The starting design was a nanobody modelled against a stress-response A/B barrel domain-containing protein from Sphingomonadaceae. It lay along a helical face of the target, using all three CDR loops and part of its framework. All structures and binding effects described here were computed, not measured.

Target sequence: MAVVAALGSSIIAGRAIAAGSGGRKQMVHHVFFWMKTPGRWTDVDKLIAGLETLRAIPEIRELRIGVPADTENRSVVDGSYGVSELMVFDTVEDQRRYQDHPIHKRFVESCGELWDRVVVYDSIDV

Starting nanobody: QVQLQESGGGLVQAGGSLRLSCAASGSISSLIYGGWYRQAPGKQREFVAISFLDINVYAGSVKGRFTISRDNAKNTVYLQMNSLEPEDTAVYYCNVIYDGVSYWGQGTQVTVSA

Backbone model:
Amino acid sequence: MAVVAALGSSIIAGRAIAAGSGGRKQMVHHVFFWMKTPGRWTDVDKLIAGLETLRAIPEIRELRIGVPADTENRSVVDGSYGVSELMVFDTVEDQRRYQDHPIHKRFVESCGELWDRVVVYDSIDV
Amino acid sequence: QVQLQESGGGLVQAGGSLRLSCAASGSISSLIYGGWYRQAPGKQREFVAISFLDINVYAGSVKGRFTISRDNAKNTVYLQMNSLEPEDTAVYYCNVIYDGVSYWGQGTQVTVSA
């Protein structure tokens, strides 16, 4: 009965596509958080709730928030993080605007003490 | 386990108001988060409002017209919807997060006639 589909949509909000040569390369901002107190569910809930407030930031095309999935143990699977965040931006500049946005700053202020390690993977479409 | 029950939807004339309620029951001590989302026919579910601690955020299309609040004694999340427009017509879903799991209500229909 786990309902995953709440916002699993991959549809990009309706931005006009200019007629022209070449497609637009988007970027993925993928963040993994390790909690200061692993197993304290109230901290995990607080971090997830804080991440949800980022939906109000207009530059974000897609936001997915997760926890380690219960997939088969394999040496290449790192399931040691507590919470994950995946964001899609139209441009690298939009990611920078997100980073400087007041809502993002409030999120860090409210939640930054909950984690002790963060790893970020920023990638651009090929 | 948490169960959510939405109420307060219905049919209203443009310019009118509705107040949605979402009561959370089960093993839940205190709400620090509540969210409202909506889905119009043929469209994607979209964010409407989120309340987290003392922070309330809104989708641009509803800011200034909608107000989210929580009553922690009743484990209830509210959405006050004022100045309703036909474009607000949708099924509204409440959302809470507990023990790393996102819970969703079954939805309540809001219909705004011209």

Residues are numbered sequentially along each chain, without an antibody numbering scheme. The binder's Phe52, in CDR2, covered the target's Lys46, Ala49, Gly50, Thr53 and Cys111, with binder Ile32, Tyr33, Ile50 and Val57 packed around it. Framework Tyr37 hydrogen-bonded to the target's Glu52 and Arg55, while CDR3 reached the target's Trp41, Asp45 and Ile48. Each candidate carried mutations in the nanobody and was compared with the template, the best design up to that point.

## Candidate 1: positions 97, 98 and 99

This candidate put methionine in place of Ile97, glutamine in place of Tyr98 and asparagine in place of Asp99. On the target, Ile97 had packed against Ile48, Tyr98 had grazed Asp45, and Asp99 had touched Trp41 while making a backbone hydrogen bond to Asp45.

It outperformed the starting design in silico and became the template. Met97 reached both Ile48 and Ala49, Gln98 still only grazed Asp45, and Asn99 kept the hydrogen bond but left Trp41. Removing a negative charge beside Asp45 may have helped, though no mutation was tested alone.

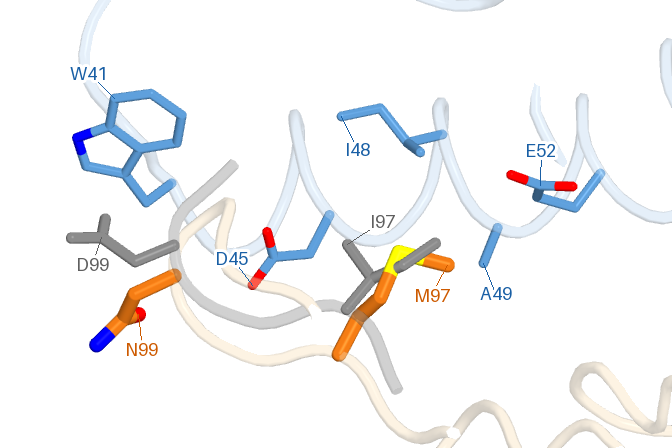
Methionine in place of Ile97 and asparagine in place of Asp99 near the target's Trp41, Asp45 and Ile48, with old side chains gray, new ones orange and target residues blue. These views use one predicted model apiece and draw its polar contacts as dashes; some don't hold up in repeat predictions, and the text doesn't count them.

## Candidate 2: positions 52 and 99

Leucine went in place of Phe52, with its broad contact around the target's Gly50, and arginine in place of Asn99, which bonded to the target's Asp45. The candidate underperformed badly in silico. No reliable pose emerged, leaving no contacts to explain why, though leucine may cover that surface less well than a flat ring.

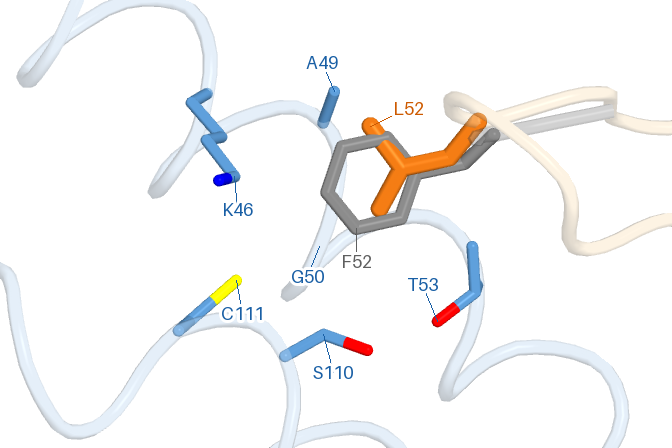
Leucine in place of Phe52, by the target's Ala49, Gly50, Thr53 and Cys111.

## Candidate 3: positions 33 and 99

Tyr33 rested on the target's Ala49 and Glu52, and Asn99 bonded to its Asp45. With aspartate in place of Tyr33 and isoleucine in place of Asn99, the design underperformed by a wide margin in silico. Its placement was uncertain, so repulsion between the new aspartate and Glu52 is only a possible cause.

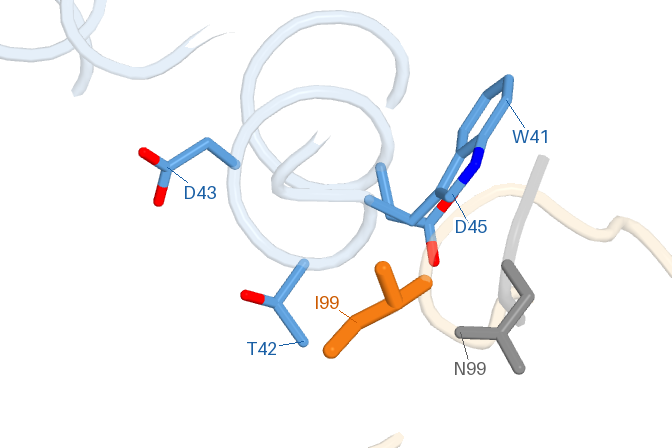
Isoleucine in place of Asn99, laid onto the earlier design's pose near the target's Trp41 and Asp45.

## Candidate 4: positions 57 and 99

Here asparagine stood in place of Val57, which had touched the target's Thr53, Ala56 and Ile103, and tyrosine in place of Asn99, the partner of its Asp45. In silico, the pair underperformed severely.

Asn57 hydrogen-bonded to the backbone of Thr53 and kept Ala56, but lost Ile103. Tyr99 retained the backbone bond and added the target's Trp41. A polar amide may be a poor fit for the largely nonpolar spot that valine had filled.

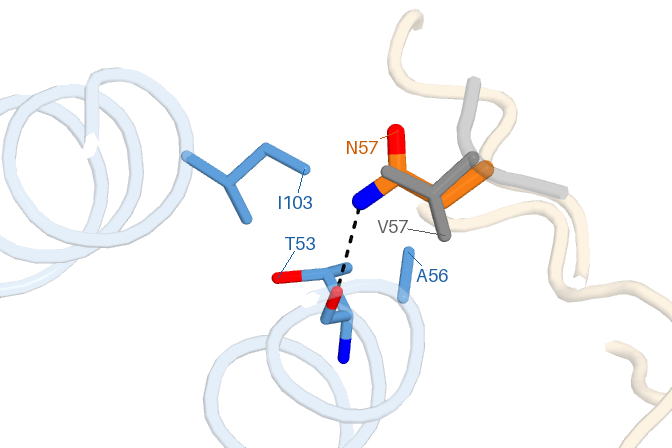
Asparagine in place of Val57, beside the target's Thr53, Ala56 and Ile103.

## Candidate 5: positions 50, 52 and 53

CDR2 received proline in place of Ile50, leucine in place of Phe52 and methionine in place of Leu53. On the target, Ile50 had packed against Glu52 and Thr53, Phe52 had covered the Gly50 patch, and Leu53 had brushed Lys46 and Ser110.

The result heavily underperformed the template in silico and could not be placed with confidence. Proline may have distorted the strand, compounding the loss of the ring.

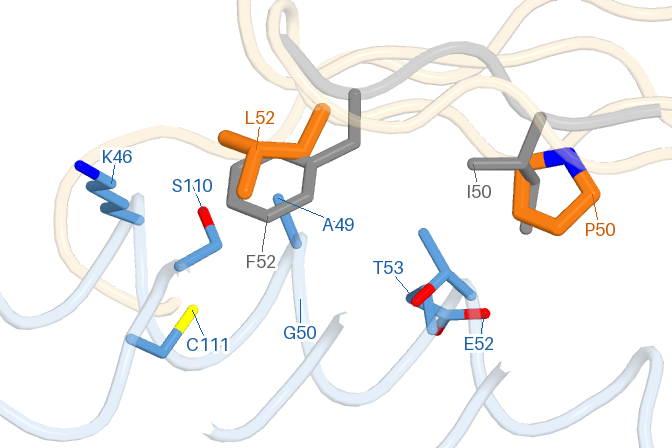
Proline in place of Ile50 and leucine in place of Phe52, near the target's Gly50, Glu52 and Thr53.

## Candidate 6: positions 58 and 99

The mutations were methionine in place of Tyr58, which just reached the target's Ala56, and serine in place of Asn99, which bonded to its Asp45. This candidate underperformed in silico. Met58 stayed marginal, while Ser99 touched the target's Trp41 but lacked the backbone bond. A small shift in the loop may have been the cost.

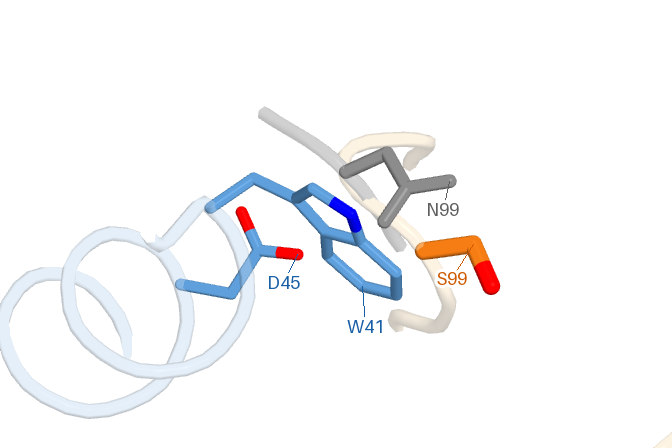
Serine in place of Asn99, next to the target's Trp41 and Asp45.

## Candidate 7: positions 52, 58 and 100

Leucine in place of Phe52 came with lysine in place of both Tyr58 and Gly100. The old residues had respectively covered the target's Gly50 patch, skimmed its Ala56 and made a backbone hydrogen bond to its Asp45.

Together they underperformed drastically in silico. Without a dependable pose the lysines could not be judged, but Leu52 had now appeared in three such candidates.

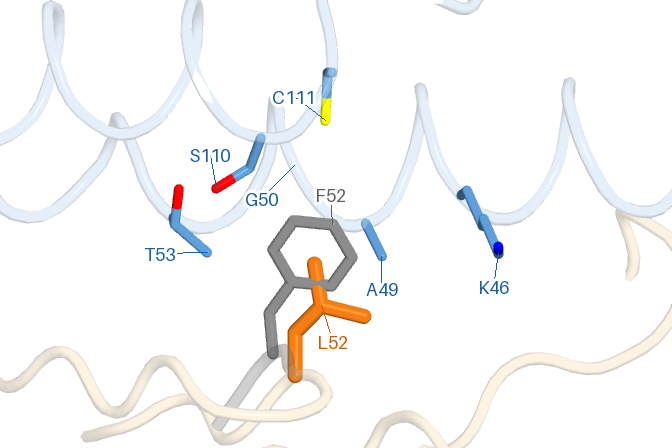
Leucine in place of Phe52, with the target's Lys46, Gly50, Thr53 and Cys111.

## Candidate 8: positions 33 and 54

This design had asparagine in place of Tyr33, the neighbor of the target's Ala49 and Glu52, and alanine in place of Asp54, which lightly touched its Arg106. It underperformed the template in silico. Asn33 kept only Ala49, and Ala54 made no lasting contact. Both side chains were shorter, and the lost coverage may account for the decline.

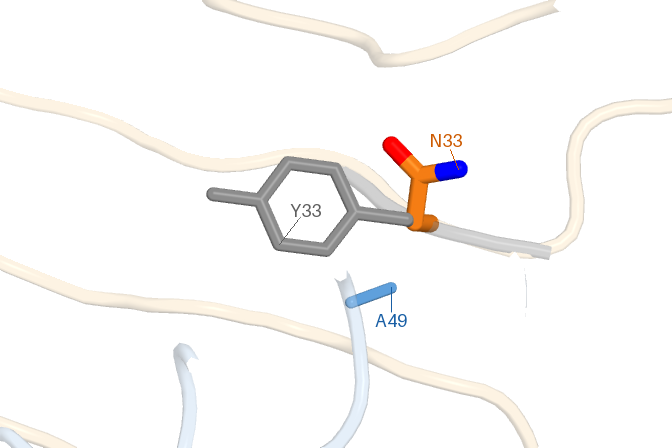
Asparagine in place of Tyr33 at the target's Ala49, with the old binder laid onto the new pose.

## Candidate 9: positions 52 and 58

Two rings grew, with tyrosine in place of Phe52 on the target's Gly50 patch and tryptophan in place of Tyr58 at the fringe of its Ala56. The variant underperformed sharply in silico.

Tyr52 hydrogen-bonded to the backbone of the target's Lys46 but lost Cys111, and Trp58 stayed peripheral. Binder Asp54 even gained a salt bridge to the target's Arg106. New polar contacts were not enough, perhaps because the patch accommodates a hydroxyl poorly.

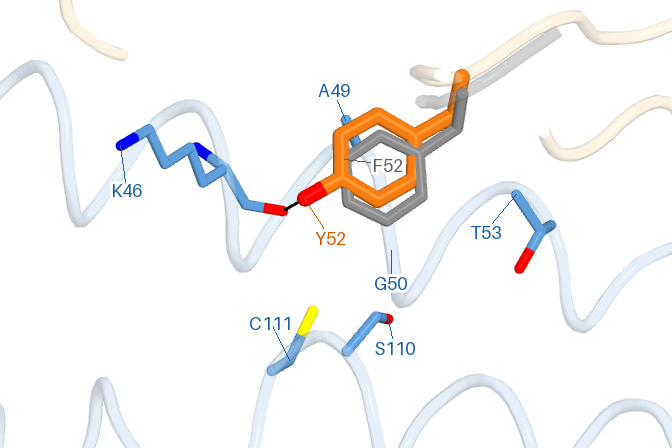
Tyrosine in place of Phe52, among the target's Lys46, Gly50, Ser110 and Cys111.

## Candidate 10: positions 53 and 99

Glycine was put in place of Leu53, which brushed the target's Lys46 and Ser110, and aspartate in place of Asn99, beside its Asp45. In silico, the combination underperformed. Gly53 had no stable contact. Asp99 kept the backbone bond and regained the target's Trp41, but brought a like charge close to Asp45. That repulsion, or a looser CDR2, could explain the result.

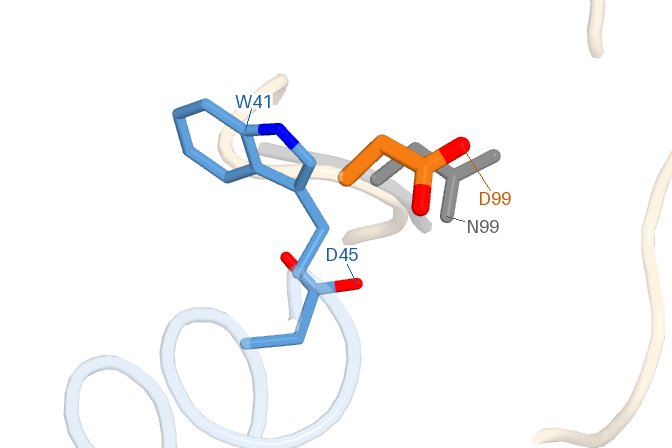
Aspartate in place of Asn99, near the target's Trp41 and Asp45.

## Candidate 11: positions 29 and 100

Ser29 had no persistent contact, and Gly100 offered only a backbone bond to the target's Asp45. With phenylalanine in place of Ser29 and arginine in place of Gly100, the candidate outperformed the template in silico, and both mutations were carried forward.

Phe29 packed against the target's Trp41, as binder Asn99 now did too. Arg100 kept the backbone bond and lay against the target's Val44 and Val67. The pair probably helped by covering unused hydrophobic surface, which arginine can do with the hydrocarbon part of its side chain.

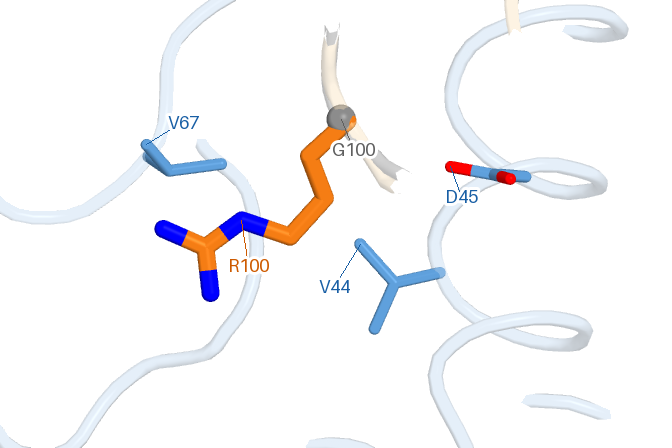
Arginine in place of Gly100 by the target's Val44, Asp45 and Val67, with the old binder laid onto the new pose.

## Candidate 12: positions 97 and 99

Isoleucine returned in place of Met97, which had spanned the target's Ile48 and Ala49. Tyrosine went in place of Asn99, which had touched its Trp41 and bonded to its Asp45. Outperforming the template in silico, this design took over the role.

Ile97 touched only Ile48, Tyr99 kept both contacts, and binder Arg100 extended to Ile48. A ring against tryptophan may pack better than an amide, though the two mutations cannot be separated. The result also made Asn57 the likelier problem in candidate 4, which shared Tyr99.

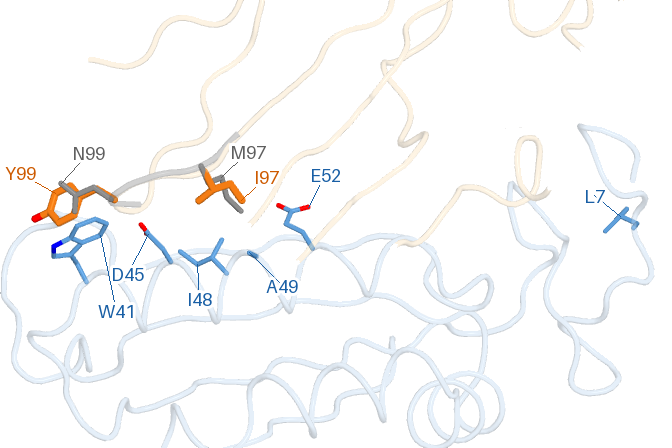
Isoleucine in place of Met97 and tyrosine in place of Asn99, near the target's Trp41, Asp45 and Ile48.

## Candidate 13: positions 29, 97 and 99

This candidate carried tyrosine in place of Phe29, valine in place of Ile97 and methionine in place of Tyr99. On the target, Phe29 and Tyr99 had flanked Trp41, Tyr99 had bonded to Asp45, and Ile97 had met Ile48.

It underperformed in silico. All those contacts survived, so they do not explain the drop, although subtly poorer packing might.

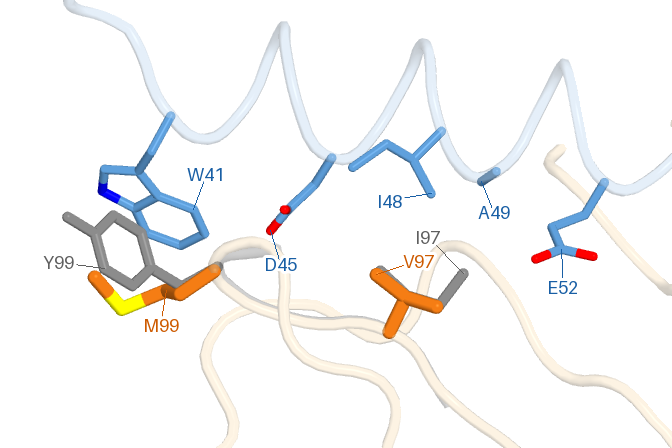
Valine in place of Ile97 and methionine in place of Tyr99, by the target's Trp41, Asp45 and Ile48.

## Candidate 14: positions 52 and 53

Two neighbors traded side chains, with leucine in place of Phe52, over the target's Gly50 patch, and phenylalanine in place of Leu53, at the edge of its Lys46. The swap greatly underperformed in silico.

Leu52 retained only the target's Ala49 and Thr53, Phe53 packed on Lys46, and binder Tyr37 lost its bond to the target's Arg55. Apparently a ring next door could not stand in for one at position 52.

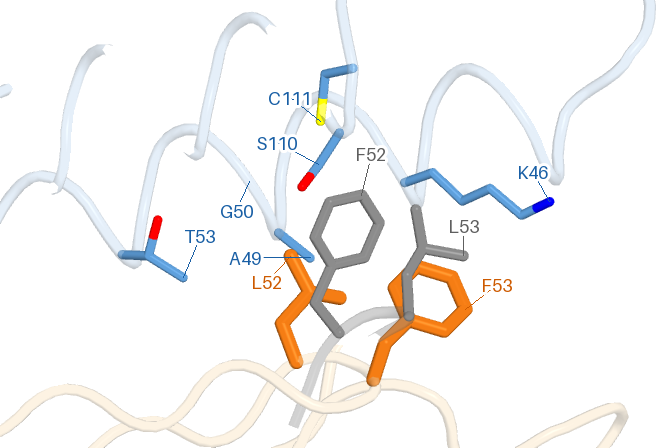
Leucine in place of Phe52 and phenylalanine in place of Leu53, near the target's Lys46, Ala49, Gly50 and Thr53.

## Candidate 15: positions 29 and 50

Leucine in place of Phe29, which lay on the target's Trp41, was paired with arginine in place of Ile50, which lay on its Glu52 and Thr53. The design underperformed in silico.

Leu29 kept Trp41, while Arg50 touched Glu52 without forming a salt bridge and lost Thr53. Binder Tyr33 shifted toward the target's Asp45 and Lys46, and binder Tyr37 let go of the target's Arg55. The long, charged side chain may have disturbed its neighbors.

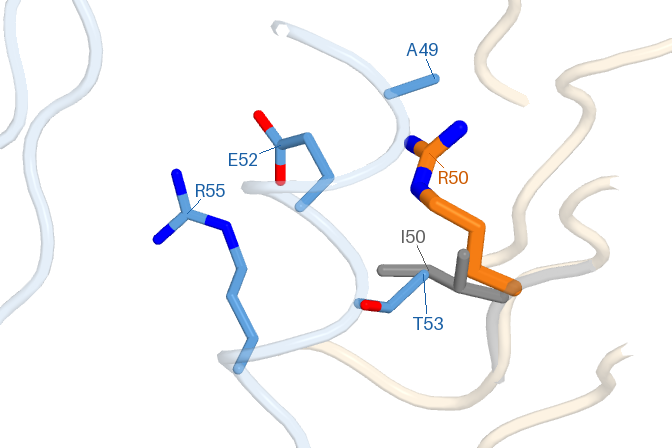
Arginine in place of Ile50, near the target's Glu52, Thr53 and Arg55.

## Candidate 16: positions 97 and 98

Ile97 sat on the target's Ile48, and Gln98 by now touched its Trp41. Tyrosine in place of Ile97 and glutamate in place of Gln98 gave a candidate that underperformed in silico.

Tyr97 kept Ile48 and added a hydrogen bond to the target's Glu52, but Glu98 only grazed the target's Asp45. Binder Phe29 lost Trp41, and binder Arg100 moved from Ile48 to Trp41. Crowding or an acid near Asp45 may have unsettled this cluster.

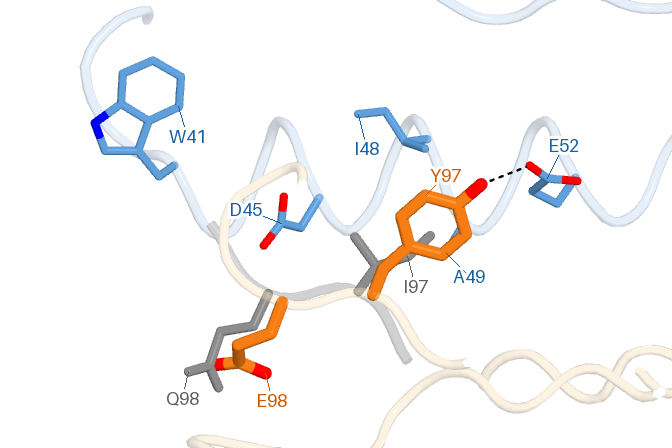
Tyrosine in place of Ile97 and glutamate in place of Gln98, with the target's Trp41, Asp45, Ile48 and Glu52.

## Candidate 17: positions 50 and 52

Threonine stood in place of Ile50, which had touched the target's Glu52 and Thr53, and tyrosine in place of Phe52, on its Gly50 patch. In silico, this version underperformed the template by far.

Thr50 kept only Thr53. Tyr52 preserved the packing, including the target's Cys111, and again bonded to the backbone of its Lys46. The contacts hardly explain so large a drop, though burying extra hydroxyls may be costly here.

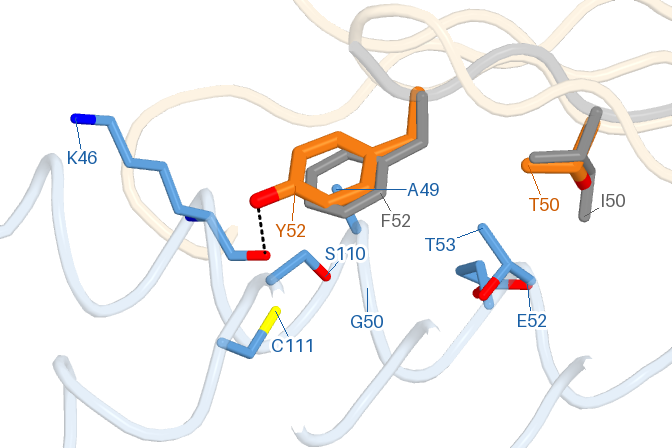
Threonine in place of Ile50 and tyrosine in place of Phe52, near the target's Lys46, Glu52, Thr53 and Cys111.

## Candidate 18: positions 52 and 57

Alanine went in place of Phe52, over the target's Gly50 patch, and phenylalanine in place of Val57, against its Thr53, Ala56 and Ile103. The candidate underperformed steeply in silico. Ala52 reached only the target's Ala49, and Phe57 merely kept valine's partners, probably leaving the central patch underfilled.

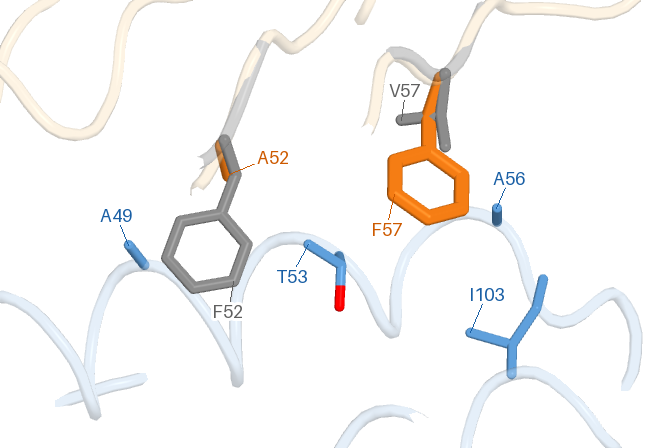
Alanine in place of Phe52 and phenylalanine in place of Val57 near the target's Ala49, Thr53, Ala56 and Ile103, with the old binder laid onto the new pose.

## The best design

Candidate 12 was the best overall and far outperformed the starting design in silico, with a confidently modelled interface. It carried phenylalanine in place of Ser29, glutamine in place of Tyr98, tyrosine in place of Asp99 and arginine in place of Gly100.

Final nanobody: QVQLQESGGGLVQAGGSLRLSCAASGSIFSLIYGGWYRQAPGKQREFVAISFLDINVYAGSVKGRFTISRDNAKNTVYLQMNSLEPEDTAVYYCNVIQYRVSYWGQGTQVTVSA

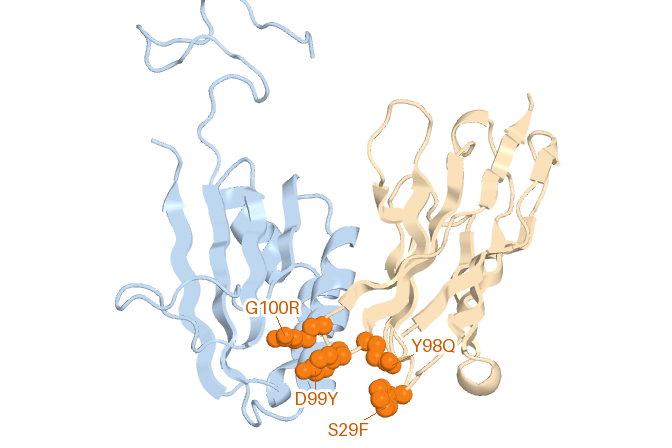
The whole final complex, with the target pale blue, the binder pale orange and the side chains that differ from the start as orange spheres.

## What this target wants

The predictions favored phenylalanine at binder position 52, over the target's Ala49, Gly50, Thr53 and Cys111. Every candidate with leucine, tyrosine or alanine there fared far worse, although each carried other mutations too. Around it, they favored nonpolar Ile50 and Val57 and aromatic Tyr33. Framework Tyr37, never mutated, supplied hydrogen bonds to the target's Glu52 and Arg55.

The predicted gains came around the target's Trp41, Val44 and Ile48. There the favored binder had rings at 29 and 99, an aliphatic side chain at 97, neutral glutamine at 98 and a long arginine at 100, with backbone hydrogen bonds from 99 and 100 to the target's Asp45.

The predictions argued against placing acids near the target's Asp45 or Glu52, shrinking the central side chains, and making them more polar, even when that added a hydrogen bond.